Substitutions in a minibinder against an RNase H type-1 domain-containing protein

The starting design is a 77-residue minibinder with three helices and a long loop between the first two. Its helices lie against a helix and an adjoining loop of the target, an RNase H type-1 domain-containing protein, while its long loop reaches a neighboring patch.

Target sequence: MKLTIQTDGGARGNPGPSGIGVVITDEKRTTIKEISEYIGKATNNQAEYIALIRGLEEAKKLGAFEVSIVMDSELIIKQLKGEYKVRDAKLAVLFVKAWNMLQSFSSYSVKHVLRAKNKRADELVNEAIDQKI

Starting design: SAEERRRLFDRLADRAAERFAREHGVEMYPAPDPPQPPPSPEPSEGELYTELLIRMLREEGLTEAASRFERHMERAQ

All structures and binding effects described here are computed predictions, not measurements. Each step makes substitutions in the best binder so far, called the parent, and they carry forward only where stated.

1. Binder Met28, in the long loop, rests on target Ala89. Imagine a version that differs from the parent only by p.Met28Tyr. How would its affinity compare? Prediction: Lower than the parent's. The variant cannot be placed reliably on the target; perhaps a rigid ring fits less readily than flexible methionine.

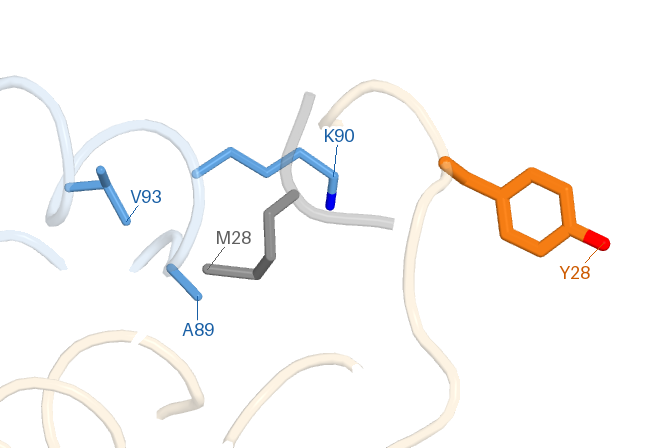
Close-up of p.Met28Tyr laid onto the parent's pose, with the old side chain gray, the new one orange, and target Ala89, Lys90 and Val93 blue. Only one of the repeated predictions is pictured each time, with dashes for its possible hydrogen bonds; a bond that most other predictions lack is treated as absent in the text.

2. Binder Phe69, in helix 3, lies against target Phe95, Val96 and Trp99. Briefly, what does p.Phe69Lys do to binding? Prediction: Impairs it greatly. No dependable pose emerges, probably because this hydrophobic patch offers nothing to offset burying a charge.

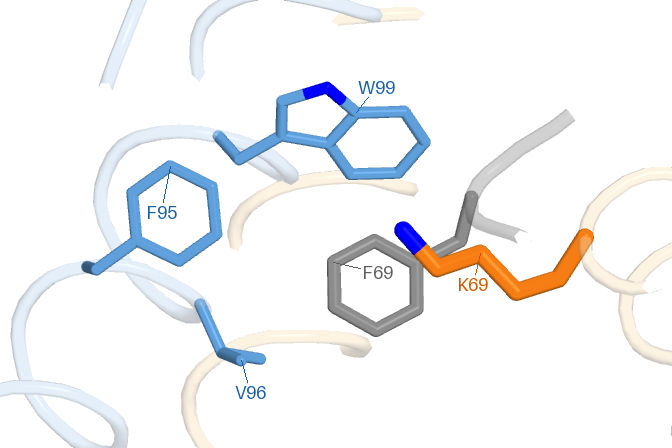
The p.Phe69Lys variant laid onto the parent's pose, with target Phe95, Val96 and Trp99.

3. The parent's Phe69 still meets target Phe95, Val96 and Trp99. What affinity change is expected for p.Phe69Leu? Prediction: An increase, and this variant becomes the parent. Leucine keeps target Val96 and Trp99 but gives up Phe95. Among other shifts, binder Ala13 reaches target Lys97 and binder Tyr49 reaches target Val96, while binder Asp10 loses its hydrogen bond to target Asn100. A smaller hydrophobic side chain may let the helices settle more snugly.

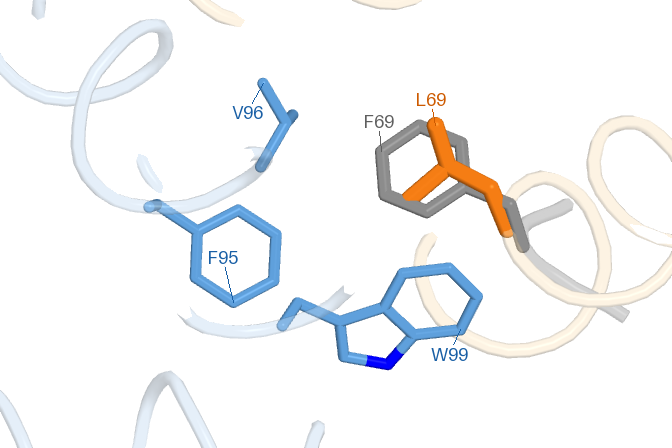
Close-up of p.Phe69Leu with target Phe95, Val96 and Trp99.

4. Binder Glu27, in the long loop, only grazes target Lys90. How would a version carrying p.Glu27Ser compare in affinity? Prediction: Higher, and the substitution is kept. Serine grazes the same lysine, so the contacts do not explain the gain.

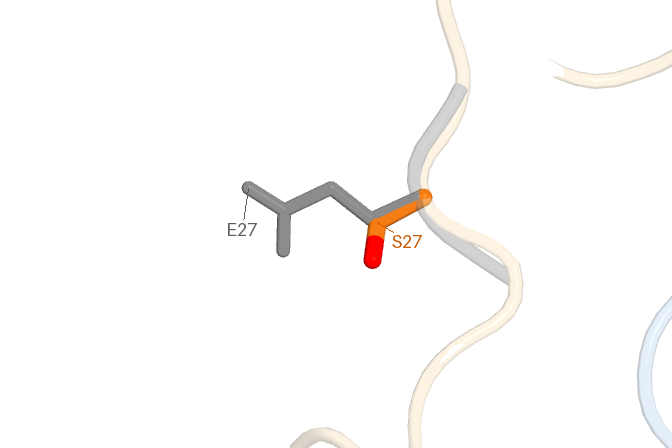
Close-up of p.Glu27Ser, with no target residue near enough to draw.

5. Binder Asp14, in helix 1, forms a salt bridge with target Lys97. Binder His72, in helix 3, hydrogen-bonds to target Trp99 and the Gln79 backbone, nestling among Leu80, Lys81, Gly82 and Phe95. What do p.Asp14Trp and p.His72Val together do to binding? Prediction: Impair it greatly. The new tryptophan finds no lasting contact, and valine merely brushes target Gly82 and Trp99. Losing the salt bridge and hydrogen bonds is a likely cause, but neither substitution can be blamed alone.

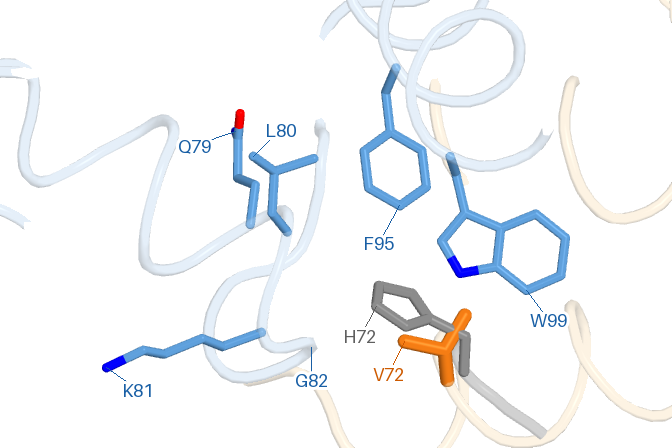
Close-up of p.His72Val with target Gln79, Gly82, Phe95 and Trp99.

6. Binder Ala31, in the long loop, lightly touches target Pro15 and Thr43. What affinity change is expected for p.Ala31Gly? Prediction: An increase, so glycine carries forward. It keeps those faint contacts and also skims target Gln46 and Lys90. Its backbone freedom may help the loop adopt a suitable shape.

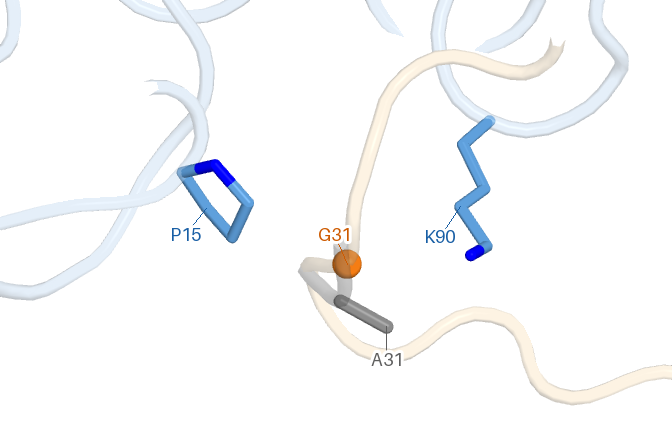
Close-up of p.Ala31Gly with target Pro15 and Lys90.

7. Binder Phe9, in helix 1, contacts target Val96 and Asn100, while binder Leu69 contacts target Val96 and Trp99. Imagine p.Phe9Trp combined with p.Leu69Ile. How would affinity compare? Prediction: Lower than the parent's. The new tryptophan meets target Trp99 and Asn100 and hydrogen-bonds to the Val96 backbone; isoleucine keeps leucine's partners. However, binder His72 loses its hydrogen bond to target Trp99, and binder Ala13 leaves target Lys97. Either new shape could be displacing its neighbors.

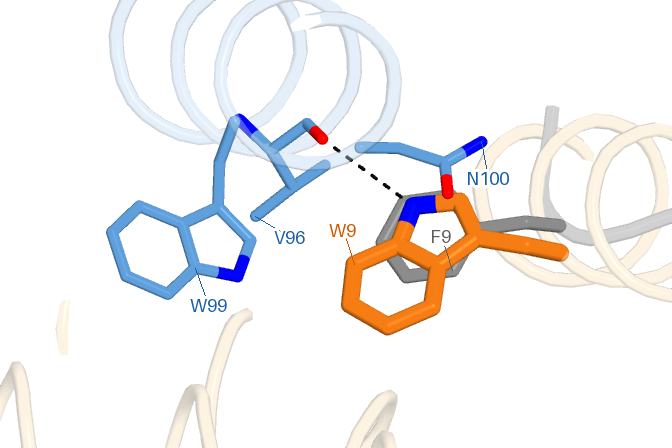
Close-up of p.Phe9Trp with target Val96, Trp99 and Asn100.

8. Binder Arg6, in helix 1, brushes target Asn100, Met101 and Ser104. Briefly, what does p.Arg6Met do to binding? Prediction: No appreciable effect. Methionine lies against target Lys60 and Met101, and its backbone hydrogen-bonds to Asn100, but these contacts seem to bring little net benefit.

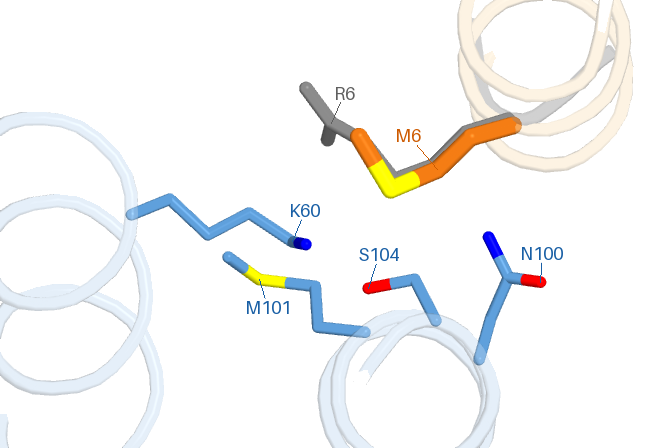
Close-up of p.Arg6Met with target Lys60, Asn100, Met101 and Ser104.

9. The binder's terminal Gln77 makes backbone-to-backbone hydrogen bonds with target Glu83 and Lys85. What affinity change is expected for p.Gln77Met? Prediction: None to speak of. The same bonds persist, presumably because they do not depend on the side chain.

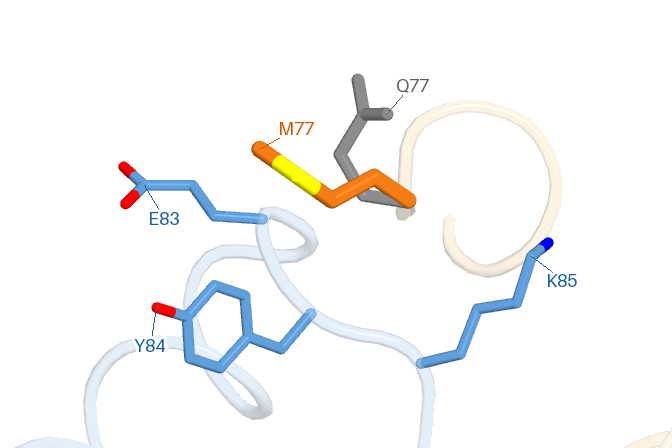
Close-up of p.Gln77Met with target Glu83, Tyr84 and Lys85.

10. Binder Asp33, in the long loop, sits against target Thr43 and hydrogen-bonds to it. How would a version carrying p.Asp33Leu compare in affinity? Prediction: Lower. Leucine has no stable partner, binder Pro32 leaves target Pro15, and binder Ala13 leaves target Lys97. Aspartate probably tethers the loop through a bond that a nonpolar side chain cannot make.

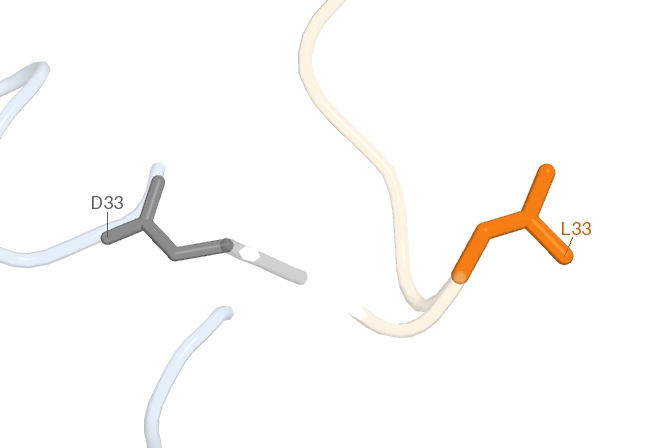
Close-up of p.Asp33Leu, with the parent laid onto the new pose and no target residue near enough to draw.

11. Binder Gly31 skims target Pro15, Thr43, Gln46 and Lys90. Briefly, what does p.Gly31Glu do to binding? Prediction: Impairs it. Glutamate only grazes target Pro15, Thr43 and Lys90, forming no salt bridge, although binder Pro30 reaches target Lys41. As with alanine, the cost may lie in reduced backbone freedom.

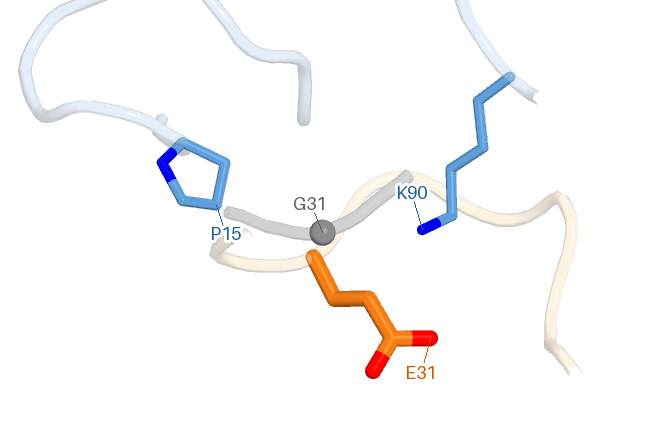
Close-up of p.Gly31Glu with target Pro15 and Lys90.

12. Binder Glu51, in helix 2, has no persistent contact with the target. What affinity change is expected for p.Glu51Ala? Prediction: Essentially none. Alanine finds no partner either, and both residues suit a helix, which likely explains the tolerance.

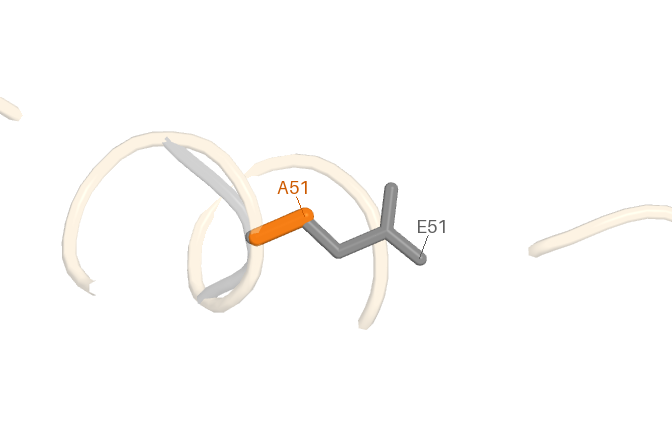
Close-up of p.Glu51Ala, with no target residue near enough to draw.

13. In the binder's long loop, Tyr29 brushes target Lys90 and Pro34 brushes target Asp88. Imagine p.Tyr29Glu combined with p.Pro34Val. How would affinity compare? Prediction: Higher, and both substitutions join the parent. Glutamate only skims target Lys90, and valine has no lasting contact. Nearby, binder Pro30 takes over target Pro15 from binder Pro32, which moves to target Asn14, and the backbone of binder Asp33 hydrogen-bonds to that asparagine. The gain may come from reseating the loop, though neither substitution is tested alone.

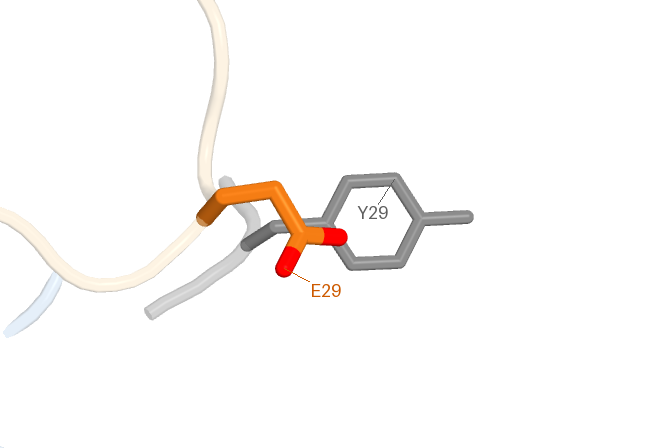
Close-up of p.Tyr29Glu, with no target residue near enough to draw.

14. Binder Arg6 now lightly touches target Asn100 and Met101. Briefly, what does p.Arg6Ala do to binding? Prediction: No real effect. Alanine just reaches target Asn100. Together with the methionine result, this suggests that the side chain here matters little.

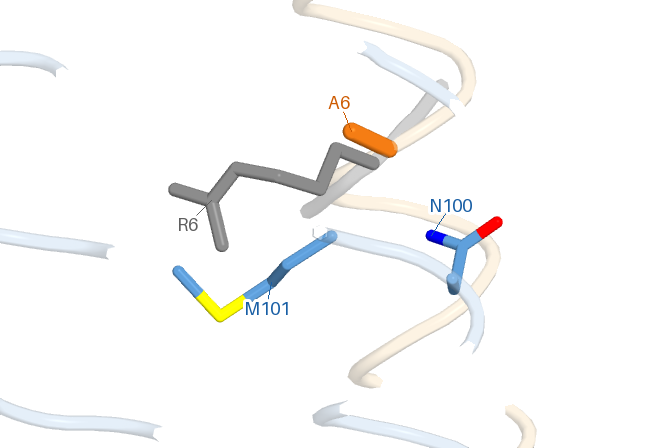
Close-up of p.Arg6Ala with target Asn100 and Met101.

15. Binder Gly46, early in helix 2, makes a backbone-to-backbone hydrogen bond with target Arg87. What affinity change is expected for p.Gly46Val? Prediction: A decrease. Valine presses against target Val86, Arg87, Asp88 and Ala92, but the hydrogen bond disappears. Binder Phe20 leaves target Ala89, the long loop releases target Asn14, and binder Asp33 nears the like-charged target Asp88. The added bulk probably keeps the backbones apart.

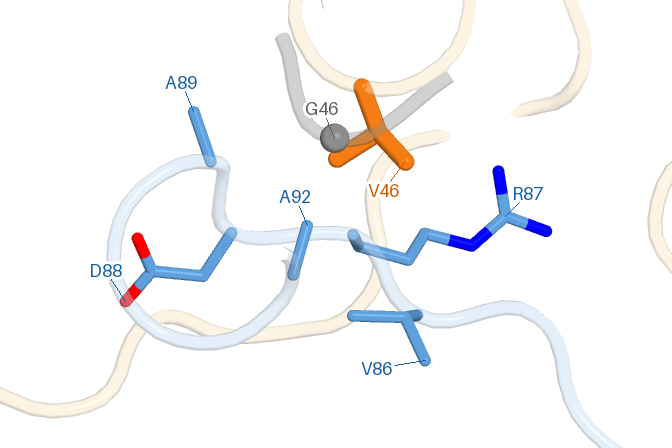
Close-up of p.Gly46Val with target Val86, Arg87, Asp88, Ala89 and Ala92.

16. Binder Tyr49, in helix 2, covers target Ala92, Val93 and Val96. How would a version carrying p.Tyr49Phe compare in affinity? Prediction: Roughly unchanged. Phenylalanine covers the same nonpolar residues, suggesting that the ring does the work and the hydroxyl is dispensable.

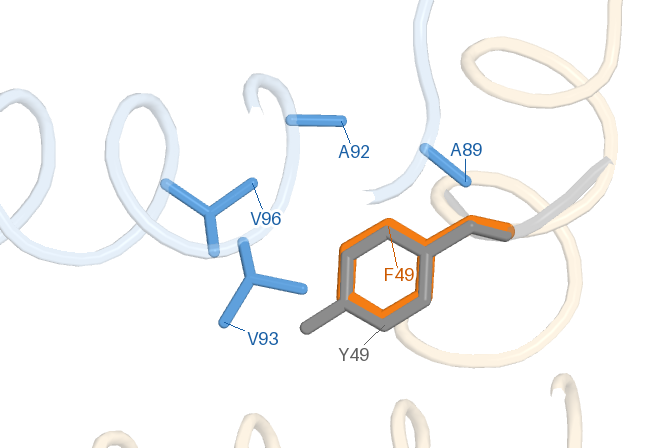
Close-up of p.Tyr49Phe with target Ala89, Ala92, Val93 and Val96.

17. Binder Met28 rests on target Ala89 and Lys90. Binder His72 contacts target Gly82 and Phe95 and hydrogen-bonds to Trp99 and the Gln79 backbone. What do p.Met28Tyr and p.His72Glu together do to binding? Prediction: Impair it greatly, leaving no trustworthy pose. The predicted loss exceeds that of p.Met28Tyr alone in an earlier parent, hinting that a negative charge is a poor replacement for the histidine ring.

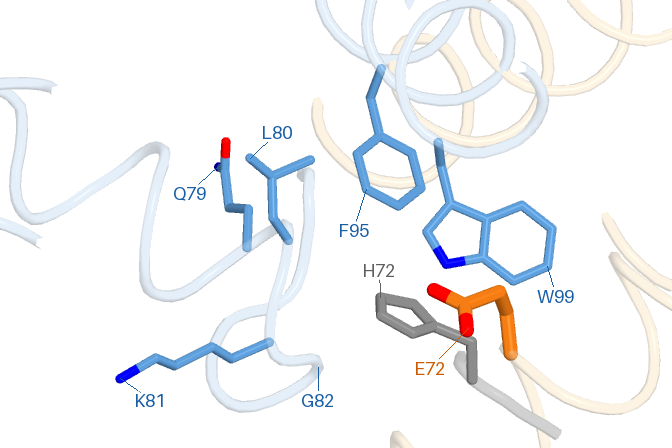
Close-up of p.His72Glu laid onto the parent's pose, with target Gln79, Gly82, Phe95 and Trp99.

18. Binder Leu53, in helix 2, leans on target Val96. What affinity change is expected for p.Leu53Glu? Prediction: A large decrease. The variant's placement is uncertain; a carboxylate probably disrupts the hydrophobic packing around target Val96, or the binder's own fold.

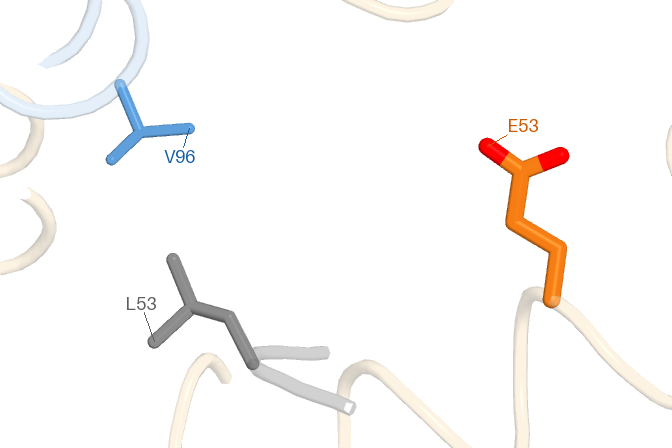
The p.Leu53Glu variant laid onto the parent's pose, with target Val96.

The best design overall comes from step 13 and carries p.Glu27Ser, p.Tyr29Glu, p.Ala31Gly, p.Pro34Val and p.Phe69Leu. It is predicted to bind far better than the start, and its interface is modelled with confidence.

Final design: SAEERRRLFDRLADRAAERFAREHGVSMEPGPDVPQPPPSPEPSEGELYTELLIRMLREEGLTEAASRLERHMERAQ

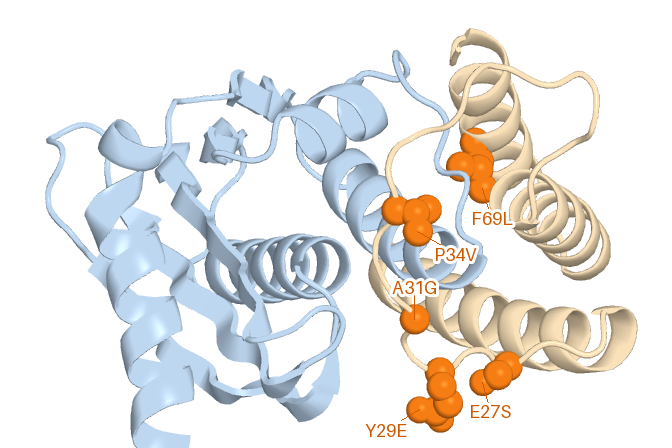
The whole final complex, with the target pale blue, the binder pale orange, and side chains that differ from the start as orange spheres.

The predictions favor a hydrophobic binder face around target Val96, built from Phe9, Tyr49, Leu53 and Leu69. Binder position 69 prefers leucine to phenylalanine, position 49 accepts tyrosine or phenylalanine, and charges at 53 or 69 are best avoided.

Around that face, they favor preserving the binder's polar anchors: Gly46, small enough for a backbone bond to target Arg87, and Asp33, which in the final model hydrogen-bonds to target Asn14, Thr43, Asn44 and Asn45. Binder His72 beside target Trp99, and binder Asp14 opposite target Lys97, also look worth keeping, although they, like binder Phe9, are changed only in paired substitutions.

In the binder's long loop, the predictions favor Ser27, Gly31, Glu29 together with Val34, and methionine over tyrosine at 28. Binder positions 6, 51 and 77 tolerate the replacements tried. Extra contacts alone are a poor guide, especially when added bulk costs an existing hydrogen bond.